Side-chain swaps in an antibody against the iron donor protein CyaY

A phenylalanine near the end of a helix, with a glutamate and a lysine close by, marks this site on the iron donor protein CyaY from Tubulinosematidae. The binder is an antibody Fv. All structures and binding outcomes here are predictions, with no experiment behind them.

Target sequence: MEKCNFNDSIKETLIKLYEKLFKSPFTSDIDLNNNVLTWKVANIGDYVFNKQSPTKQLWISSPISGPIKFDFVDCKFYNKKSDLFFKKYIRNELSSIKLRHNEK

Starting Fv: VH: QVQLKESGPGLVAPSQSLSITCTVSGFKLTRYFINWVRQPPGKGLEWLGMIRLFGKTDYNSALKSRLSISKDNSKSQVFLKMNSLHTDDTARYYCARQYKGSIGYWGQGTTLTVSS VL: DIQMTQSPASLSASVGETVTITCRASGNINDEVAWYQQKQGKSPQLLVYYTDFLADGVPSRFSGSGSGTQYSLKINSLQPEDFGSYYCQHDFNEPYTFGGGTKLEIK

A model of the two together, with the target as the first chain:
Amino acid sequence: MEKCNFNDSIKETLIKLYEKLFKSPFTSDIDLNNNVLTWKVANIGDYVFNKQSPTKQLWISSPISGPIKFDFVDCKFYNKKSDLFFKKYIRNELSSIKLRHNEK
Amino acid sequence: QVQLKESGPGLVAPSQSLSITCTVSGFKLTRYFINWVRQPPGKGLEWLGMIRLFGKTDYNSALKSRLSISKDNSKSQVFLKMNSLHTDDTARYYCARQYKGSIGYWGQGTTLTVSS
Amino acid sequence: DIQMTQSPASLSASVGETVTITCRASGNINDEVAWYQQKQGKSPQLLVYYTDFLADGVPSRFSGSGSGTQYSLKINSLQPEDFGSYYCQHDFNEPYTFGGGTKLEIK
């Protein structure tokens, strides 16, 4: 019951993401406030990760791949159009950031 | 302005327990990971563990059954506890703050001698 | 656990020379390598993080490089103040193991 509701799941997801991104050498700034995570990536741009309570979604604005929305499905965040779980999406974005750093 | 200072017992007998306090200033414990590292005399650095922003801990696999890291954010203190001490635990113990995923700010360390 | 094999264990060089210290990781560490300098009797100091980023205040004669499982710290034009011990560390996944260290003596 408590382990698998949208409000608790999104909060835990954003906290875990914050701690992961906070330690990244690519981070120029990061803030988590009121279920909005703002992540500024040096020489690339700004991400916004936003809780959307009316739709029970996680909304993302990426400077690399553009906007994407994840539905809360079976205790996970999933995008049907791209067949991506949120964890895989984040791995893909981090890989893209690393590639751009290496291209300097 | 970032400072970390370790305080411990100095000398402890084998089989007893160690408690070291790291007191920090110039930053908030809610915003930075704290690492613990030790260095036996004349030897290299050994990572012991860390405590994350929101309290999750991670430990050196070889020592994890004997280690406990905790913190009190309001007192700006981090605590290292180690049980069942051996003479091999003789070392200088450091607390250190994260910088960009690595360890950027180190305390001066405190020496622990484990001897009968 | 990922092990860091650092070489050489000790090294002597003259002022003005260029030296290279290496670390090999036993598994993938995604370029998450740091290098530290420790002068005798002092705490370690961060030199390089994430393979090739210099920490604030570190002279440009220090540089890091590498990929995969092989990483290096290079010191160009050695100065008298560069002697001491050097350690690599990965911070990819726990435990964040250190290399065995390199003692650099300047002649």

Binder residues carry H: or L: for the heavy or light chain, and target residues have no prefix. Numbering is sequential along each chain and follows no antibody scheme. Each variant is built from and compared with the reference, the best design so far.

H:Tyr32, in CDR-H1, rests against that helix phenylalanine, Phe22. Is H:Y32W a gain-of-affinity swap?

Result: No, predicted affinity falls. No reliable pose emerges, so it is only a guess that the larger indole fits poorly beside Phe22.

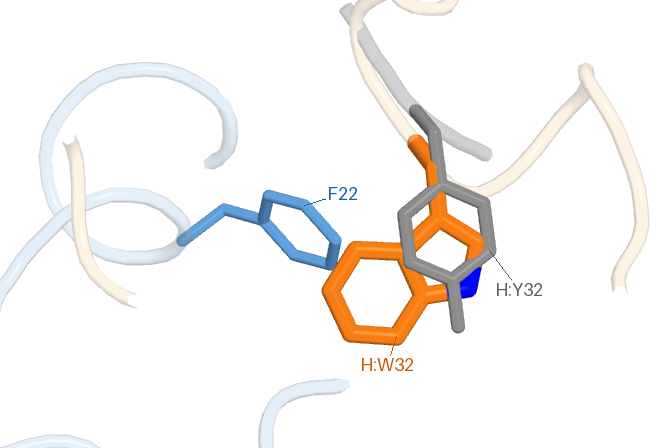
H:Y32W beside Phe22, with the old side chain gray, the new one orange and target residues blue. Each close-up shows one of several predicted models, with close polar atoms joined by dashes; the text follows the consensus of the predictions, so the two can differ.

H:Gln98, in CDR-H3, also touches Phe22. What consequence does H:Q98F have for binding?

Result: Predicted binding becomes weaker, and the complex cannot be modelled with confidence. Pairing two aromatic rings is plausible chemistry, but this position may lack the room.

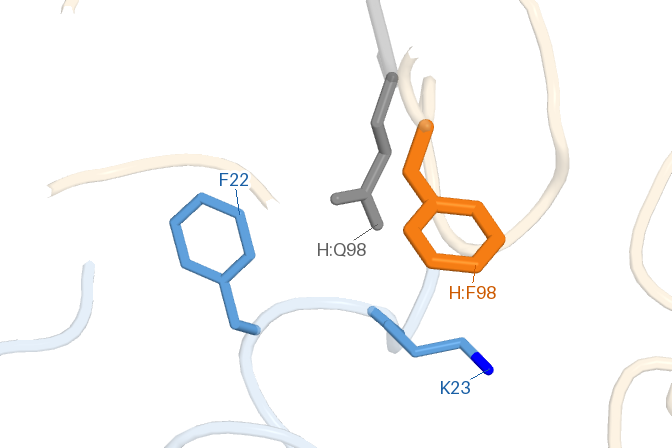
H:Q98F with Phe22 and Lys23.

H:Phe54, in CDR-H2, lies against Ile15, Tyr18 and Glu19, while H:Lys100, in CDR-H3, hydrogen-bonds to the Thr27 backbone. For H:F54K/K100T, in which direction does binding move, if at all?

Result: Downward: predicted binding deteriorates, with no dependable pose. Losing either the ring or the long hydrogen-bond donor could be responsible.

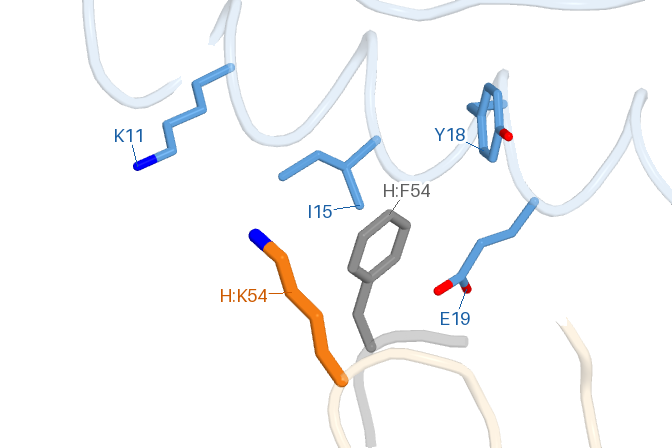
H:F54K, overlaid on the reference pose, with Lys11, Ile15, Tyr18 and Glu19.

In CDR-H2, H:Arg52 contacts Glu19, and H:Leu53 contacts Tyr18, Glu19 and Phe22. Does H:R52K/L53P gain affinity?

Result: Yes, predicted affinity improves greatly, and this becomes the reference. H:Lys52 only grazes Glu19, and H:Pro53 touches just Tyr18. Elsewhere, H:Gln98 leaves Phe22 and L:Tyr50 leaves Phe26. However, H:Arg31 now forms a salt bridge with Asp29 and hydrogen-bonds to the Ile30 backbone, while its own backbone bonds to Tyr18. The gain may come from a reseating that brings CDR-H1 against the target, though neither swap can be credited alone.

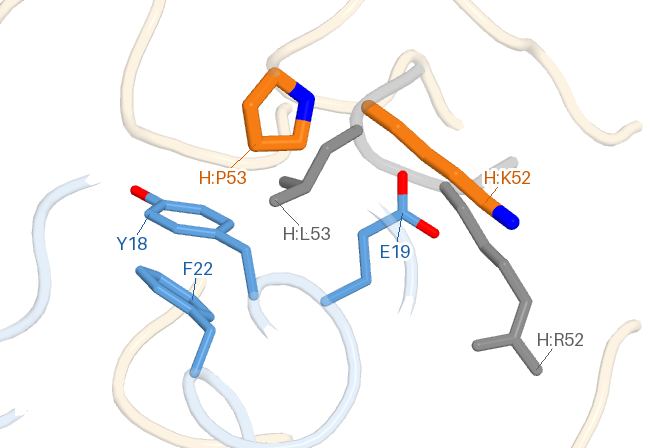
H:R52K/L53P with Tyr18, Glu19 and Phe22.

H:Arg31 thus links the helix at Tyr18 to the strand at Asp29 and Ile30. What does H:R31K do to binding?

Result: Predicted binding becomes stronger, and the swap is kept. H:Lys31 gives up Ile30 but retains the backbone bond to Tyr18 and forms salt bridges with both Asp29 and Asp31. H:Gln98 also returns to Phe22. Lysine's compact charged tip may suit this acidic patch better than arginine's broad one.

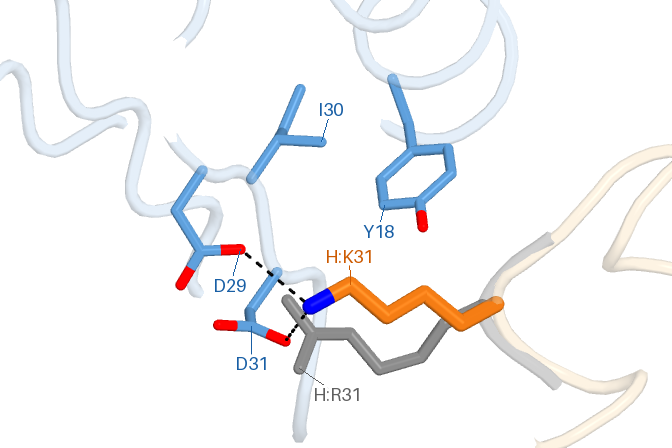
H:R31K with Tyr18, Asp29, Ile30 and Asp31.

H:Lys100 now lies along Pro25 as well as bonding to the Thr27 backbone. Which way does binding go with H:K100N?

Result: Sharply downward in the prediction, and the pose is uncertain. Asparagine can donate a hydrogen bond, but it is uncharged and probably too short to reach the same spot on the target's loop.

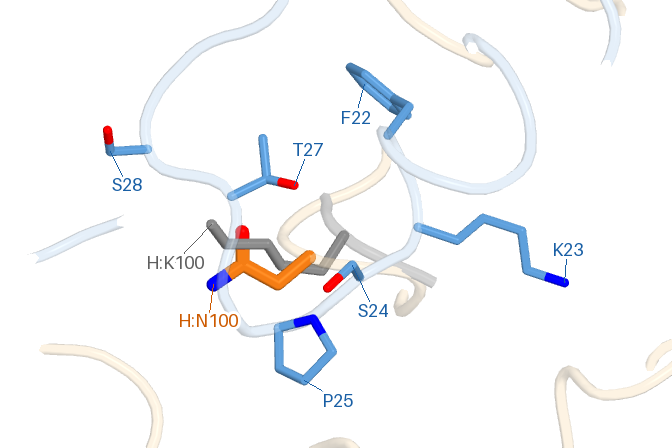
H:K100N with Phe22, Lys23, Ser24, Pro25, Thr27 and Ser28.

H:Gln98 sits against Phe22 in the reference. Is H:Q98E a gain-of-affinity swap?

Result: No, it greatly reduces predicted affinity. H:Glu98 still touches Phe22, and H:Phe33 gains contact with Lys23, but Lys23 loses its salt bridge to L:Glu32 and its hydrogen bond to the L:Asp91 backbone. Since the side chain's shape hardly changes, the new charge probably upsets the polar network around Lys23.

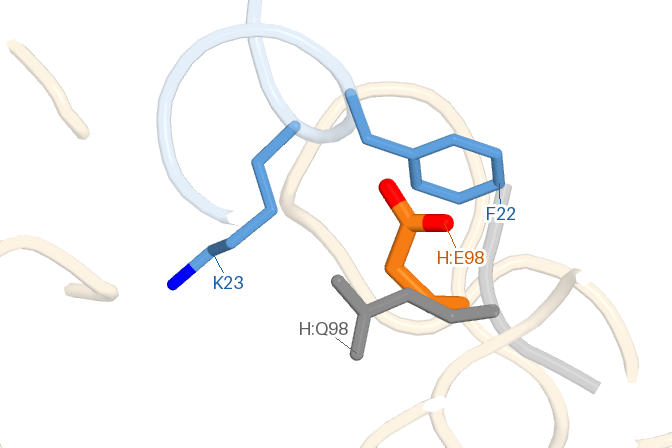
H:Q98E with Phe22 and Lys23.

H:Phe33, in CDR-H1, covers Glu19 and Phe22, while H:Lys100 meets Pro25 and Thr27. What consequence does H:F33Y/K100N have?

Result: Predicted binding becomes much weaker, with no trustworthy pose. H:K100N was very costly by itself, so this says little about the tyrosine.

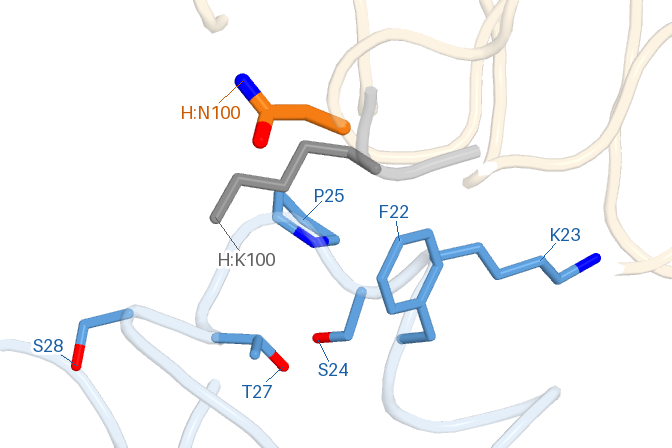
H:K100N in the double variant, with Phe22, Lys23, Ser24, Pro25, Thr27 and Ser28.

H:Gly101, in CDR-H3, shares a backbone-to-backbone hydrogen bond with Lys23. What is the direction of any change with H:G101S?

Result: Upward: predicted binding improves, and the swap joins the reference. H:Ser101 keeps the bond and also nestles against Lys23, although H:Lys100 slips off Pro25. A small side chain likely fills spare space and may steady the loop.

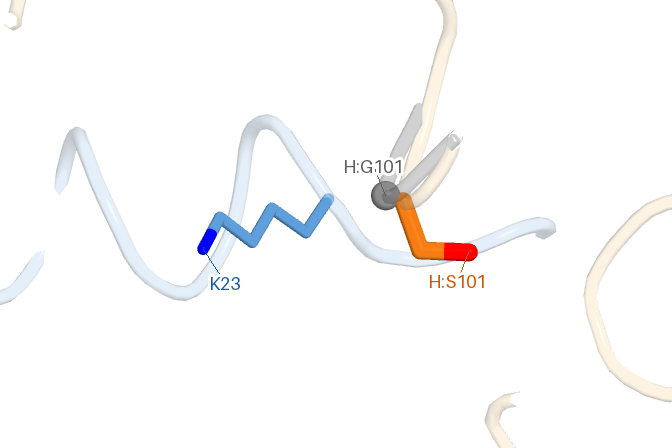
H:G101S with Lys23.

H:Phe33 now touches Glu19, Phe22 and Lys23. Does H:F33Y alone raise affinity?

Result: No, it lowers predicted affinity. H:Tyr33 keeps Glu19 and Phe22 but loses Lys23. Accommodating the added hydroxyl may shift the ring.

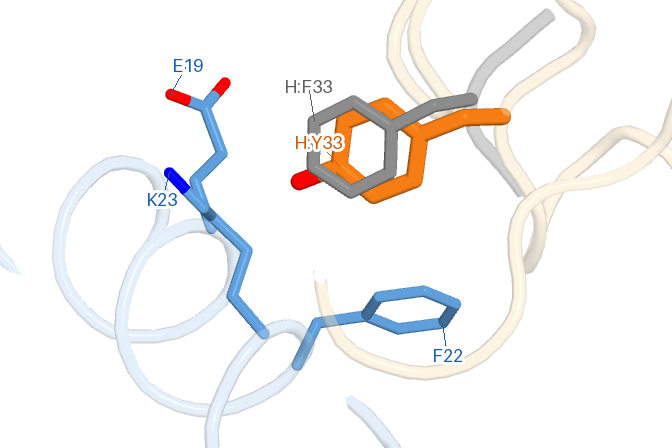
H:F33Y with Glu19, Phe22 and Lys23.

H:Tyr32 still leans on Phe22. How does H:Y32E affect binding?

Result: Predicted binding weakens. H:Glu32 scarcely reaches Phe22, and H:Lys31 pairs with Asp31 at the expense of Asp29. With tryptophan also disfavored, the position seems to suit a ring of about tyrosine's size.

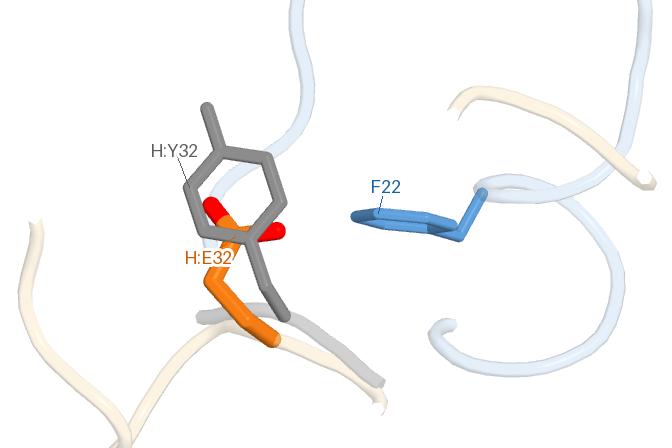
H:Y32E with Phe22.

H:Phe54 now sits among Ile15, Tyr18 and Leu32. In which direction does H:F54I move binding?

Result: Downward: predicted binding deteriorates badly, and no pose is convincing. Hydrophobicity alone appears insufficient, perhaps because a short, branched side chain cannot span this patch as a flat ring does.

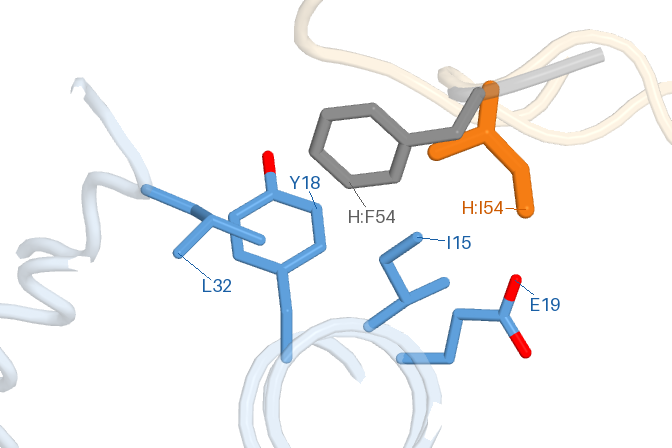
H:F54I with Ile15, Tyr18, Glu19 and Leu32.

H:Pro53 rests on Tyr18. Is H:P53T a gain-of-affinity swap?

Result: No, predicted affinity drops steeply. H:Thr53 still touches Tyr18, but H:Lys31 loses its backbone bond to that residue and trades Asp29 for Asp31. The Tyr18 bond was also absent from the leucine-bearing start, which suggests that proline's rigid ring helps seat the neighboring loop.

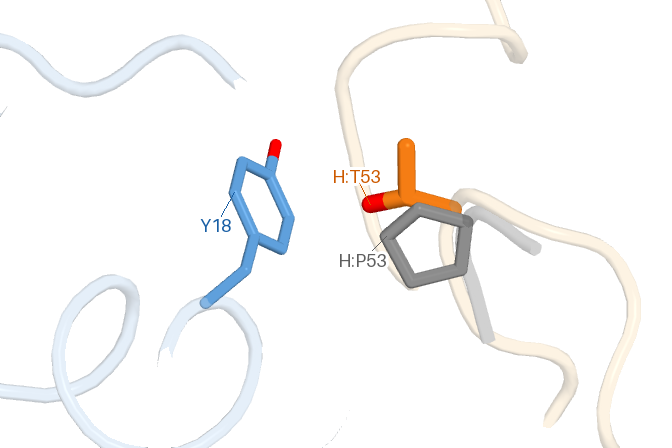
H:P53T with Tyr18.

H:Ser101 lies against Lys23, their backbones hydrogen-bonded. What consequence does H:S101R have?

Result: Predicted binding becomes much weaker. H:Arg101 still touches Lys23 and bonds to its backbone, and L:Tyr96 gains a hydrogen bond to Lys23. But positive charges now sit close together, and H:Gln98 loses Phe22. Repulsion and bulk probably outweigh the added bond.

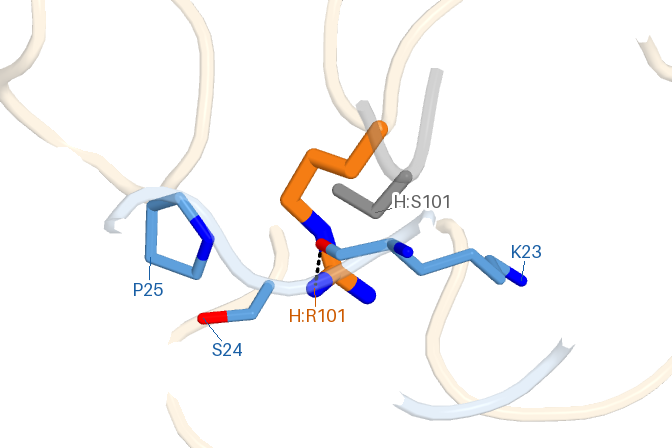
H:S101R with Lys23, Ser24 and Pro25.

In the current reference, H:Lys52 lies against Glu19 and forms a salt bridge with it. Which way does H:K52L take binding?

Result: Far downward in the prediction, leaving no reliable pose. Leucine cannot pair with the glutamate's charge, which is the likely cost.

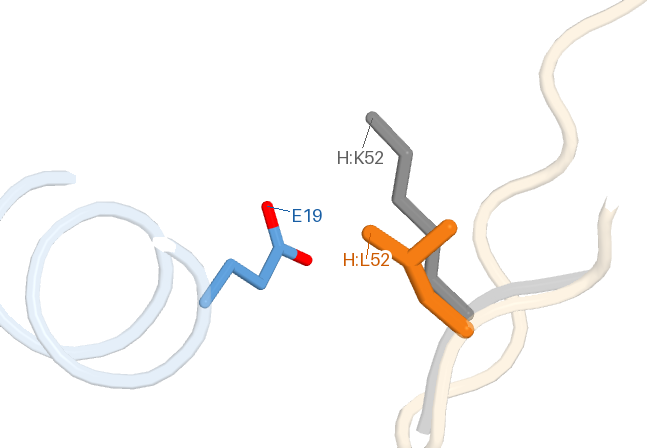
H:K52L with Glu19.

The framework residue L:Tyr49 contacts Pro25. Does L:Y49R increase affinity?

Result: No, predicted affinity declines. L:Arg49 only brushes Pro25, and L:Phe53 loses contact with Phe26. An aromatic face probably supports the proline ring better than a flexible, charged chain does.

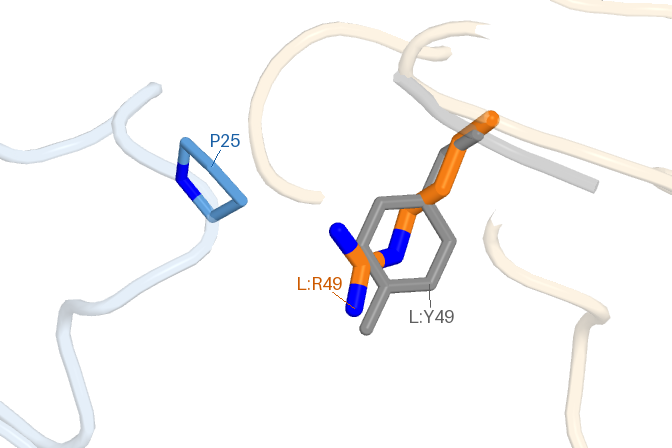
L:Y49R with Pro25.

H:Phe33 contacts Glu19, Phe22 and Lys23, and H:Lys100 bonds to the Thr27 backbone. What does H:F33Y/K100N do now that the reference carries H:Ser101?

Result: Predicted binding again becomes much weaker. H:Tyr33 retains only Phe22, and H:Asn100 skims the target without bonding to Thr27. H:Gln98 loses Phe22, though H:Lys31 gains a salt bridge to Asp31. Each swap was unfavorable alone, so both may contribute.

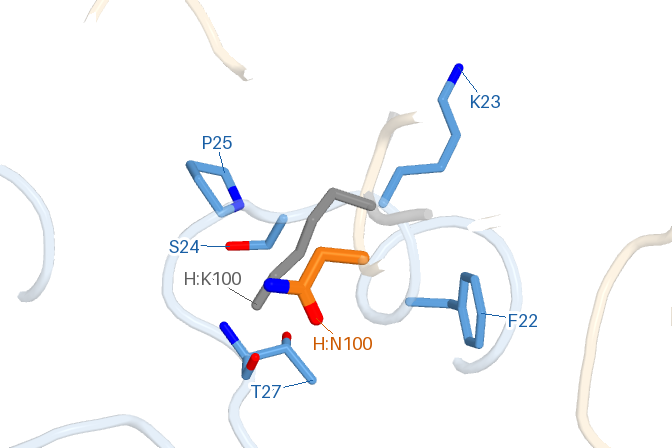
H:K100N in the double variant, with Phe22, Lys23, Ser24, Pro25 and Thr27.

H:Phe33 covers Glu19, Phe22 and Lys23, while H:Phe54 covers Ile15, Tyr18 and Leu32. For H:F33Y/F54A, what is the direction of any change?

Result: Downward: predicted binding deteriorates greatly, and the pose is unresolved. Alanine probably leaves the hydrophobic patch uncovered, but its effect cannot be separated from the tyrosine's.

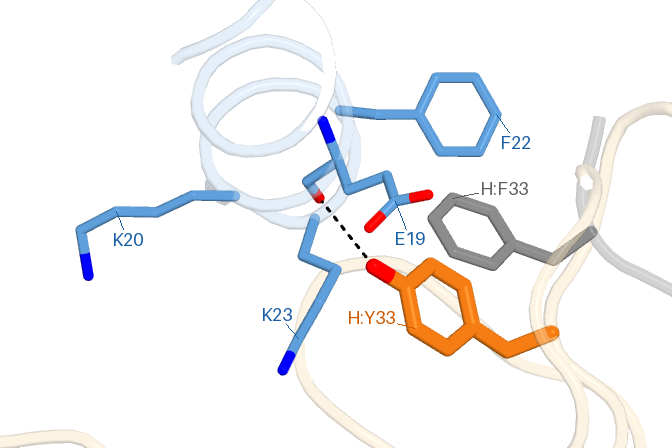
H:F33Y in the double variant, with Glu19, Lys20, Phe22 and Lys23.

The best design overall is H:R31K/R52K/L53P/G101S, with the light chain unchanged. It is predicted to bind far better than the start, and its interface is modelled with confidence.

Final Fv: VH: QVQLKESGPGLVAPSQSLSITCTVSGFKLTKYFINWVRQPPGKGLEWLGMIKPFGKTDYNSALKSRLSISKDNSKSQVFLKMNSLHTDDTARYYCARQYKSSIGYWGQGTTLTVSS VL: DIQMTQSPASLSASVGETVTITCRASGNINDEVAWYQQKQGKSPQLLVYYTDFLADGVPSRFSGSGSGTQYSLKINSLQPEDFGSYYCQHDFNEPYTFGGGTKLEIK

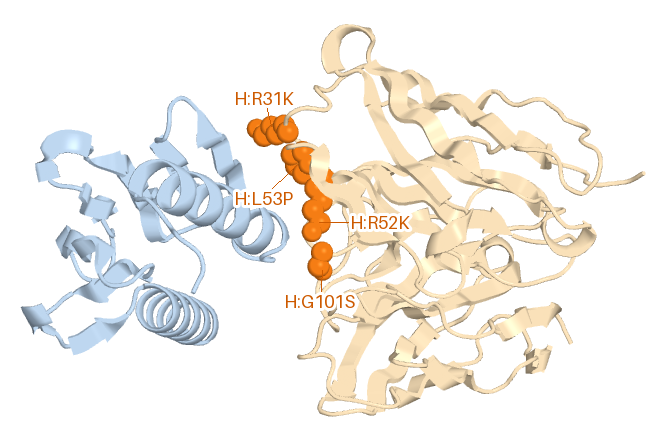
The final complex, with the target pale blue, the binder pale orange and the side chains that differ from the start as orange spheres.

Against this target, the predictions favor aromatic rings over the nonpolar surfaces: H:Phe54 on Ile15, Tyr18 and Leu32, H:Tyr32 and H:Phe33 around Phe22, and L:Tyr49 on Pro25. L:Tyr50 and L:Phe53 also cover the Pro25 loop, though neither was varied. Lysines suit the polar anchors, with H:Lys31 at Asp29, H:Lys52 at Glu19 and H:Lys100 reaching the Thr27 backbone. Between them, the predictions prefer rigid H:Pro53 on Tyr18, neutral H:Gln98 on Phe22 and small H:Ser101 against Lys23.

They disfavor extra bulk around Phe22, even a hydroxyl on H:Phe33, and the replacement of contacting rings with charged or aliphatic side chains. They also argue against shortening H:Lys100, removing the charge facing Glu19, or adding a charge near Lys23, whether negative as in H:Glu98 or positive as in H:Arg101.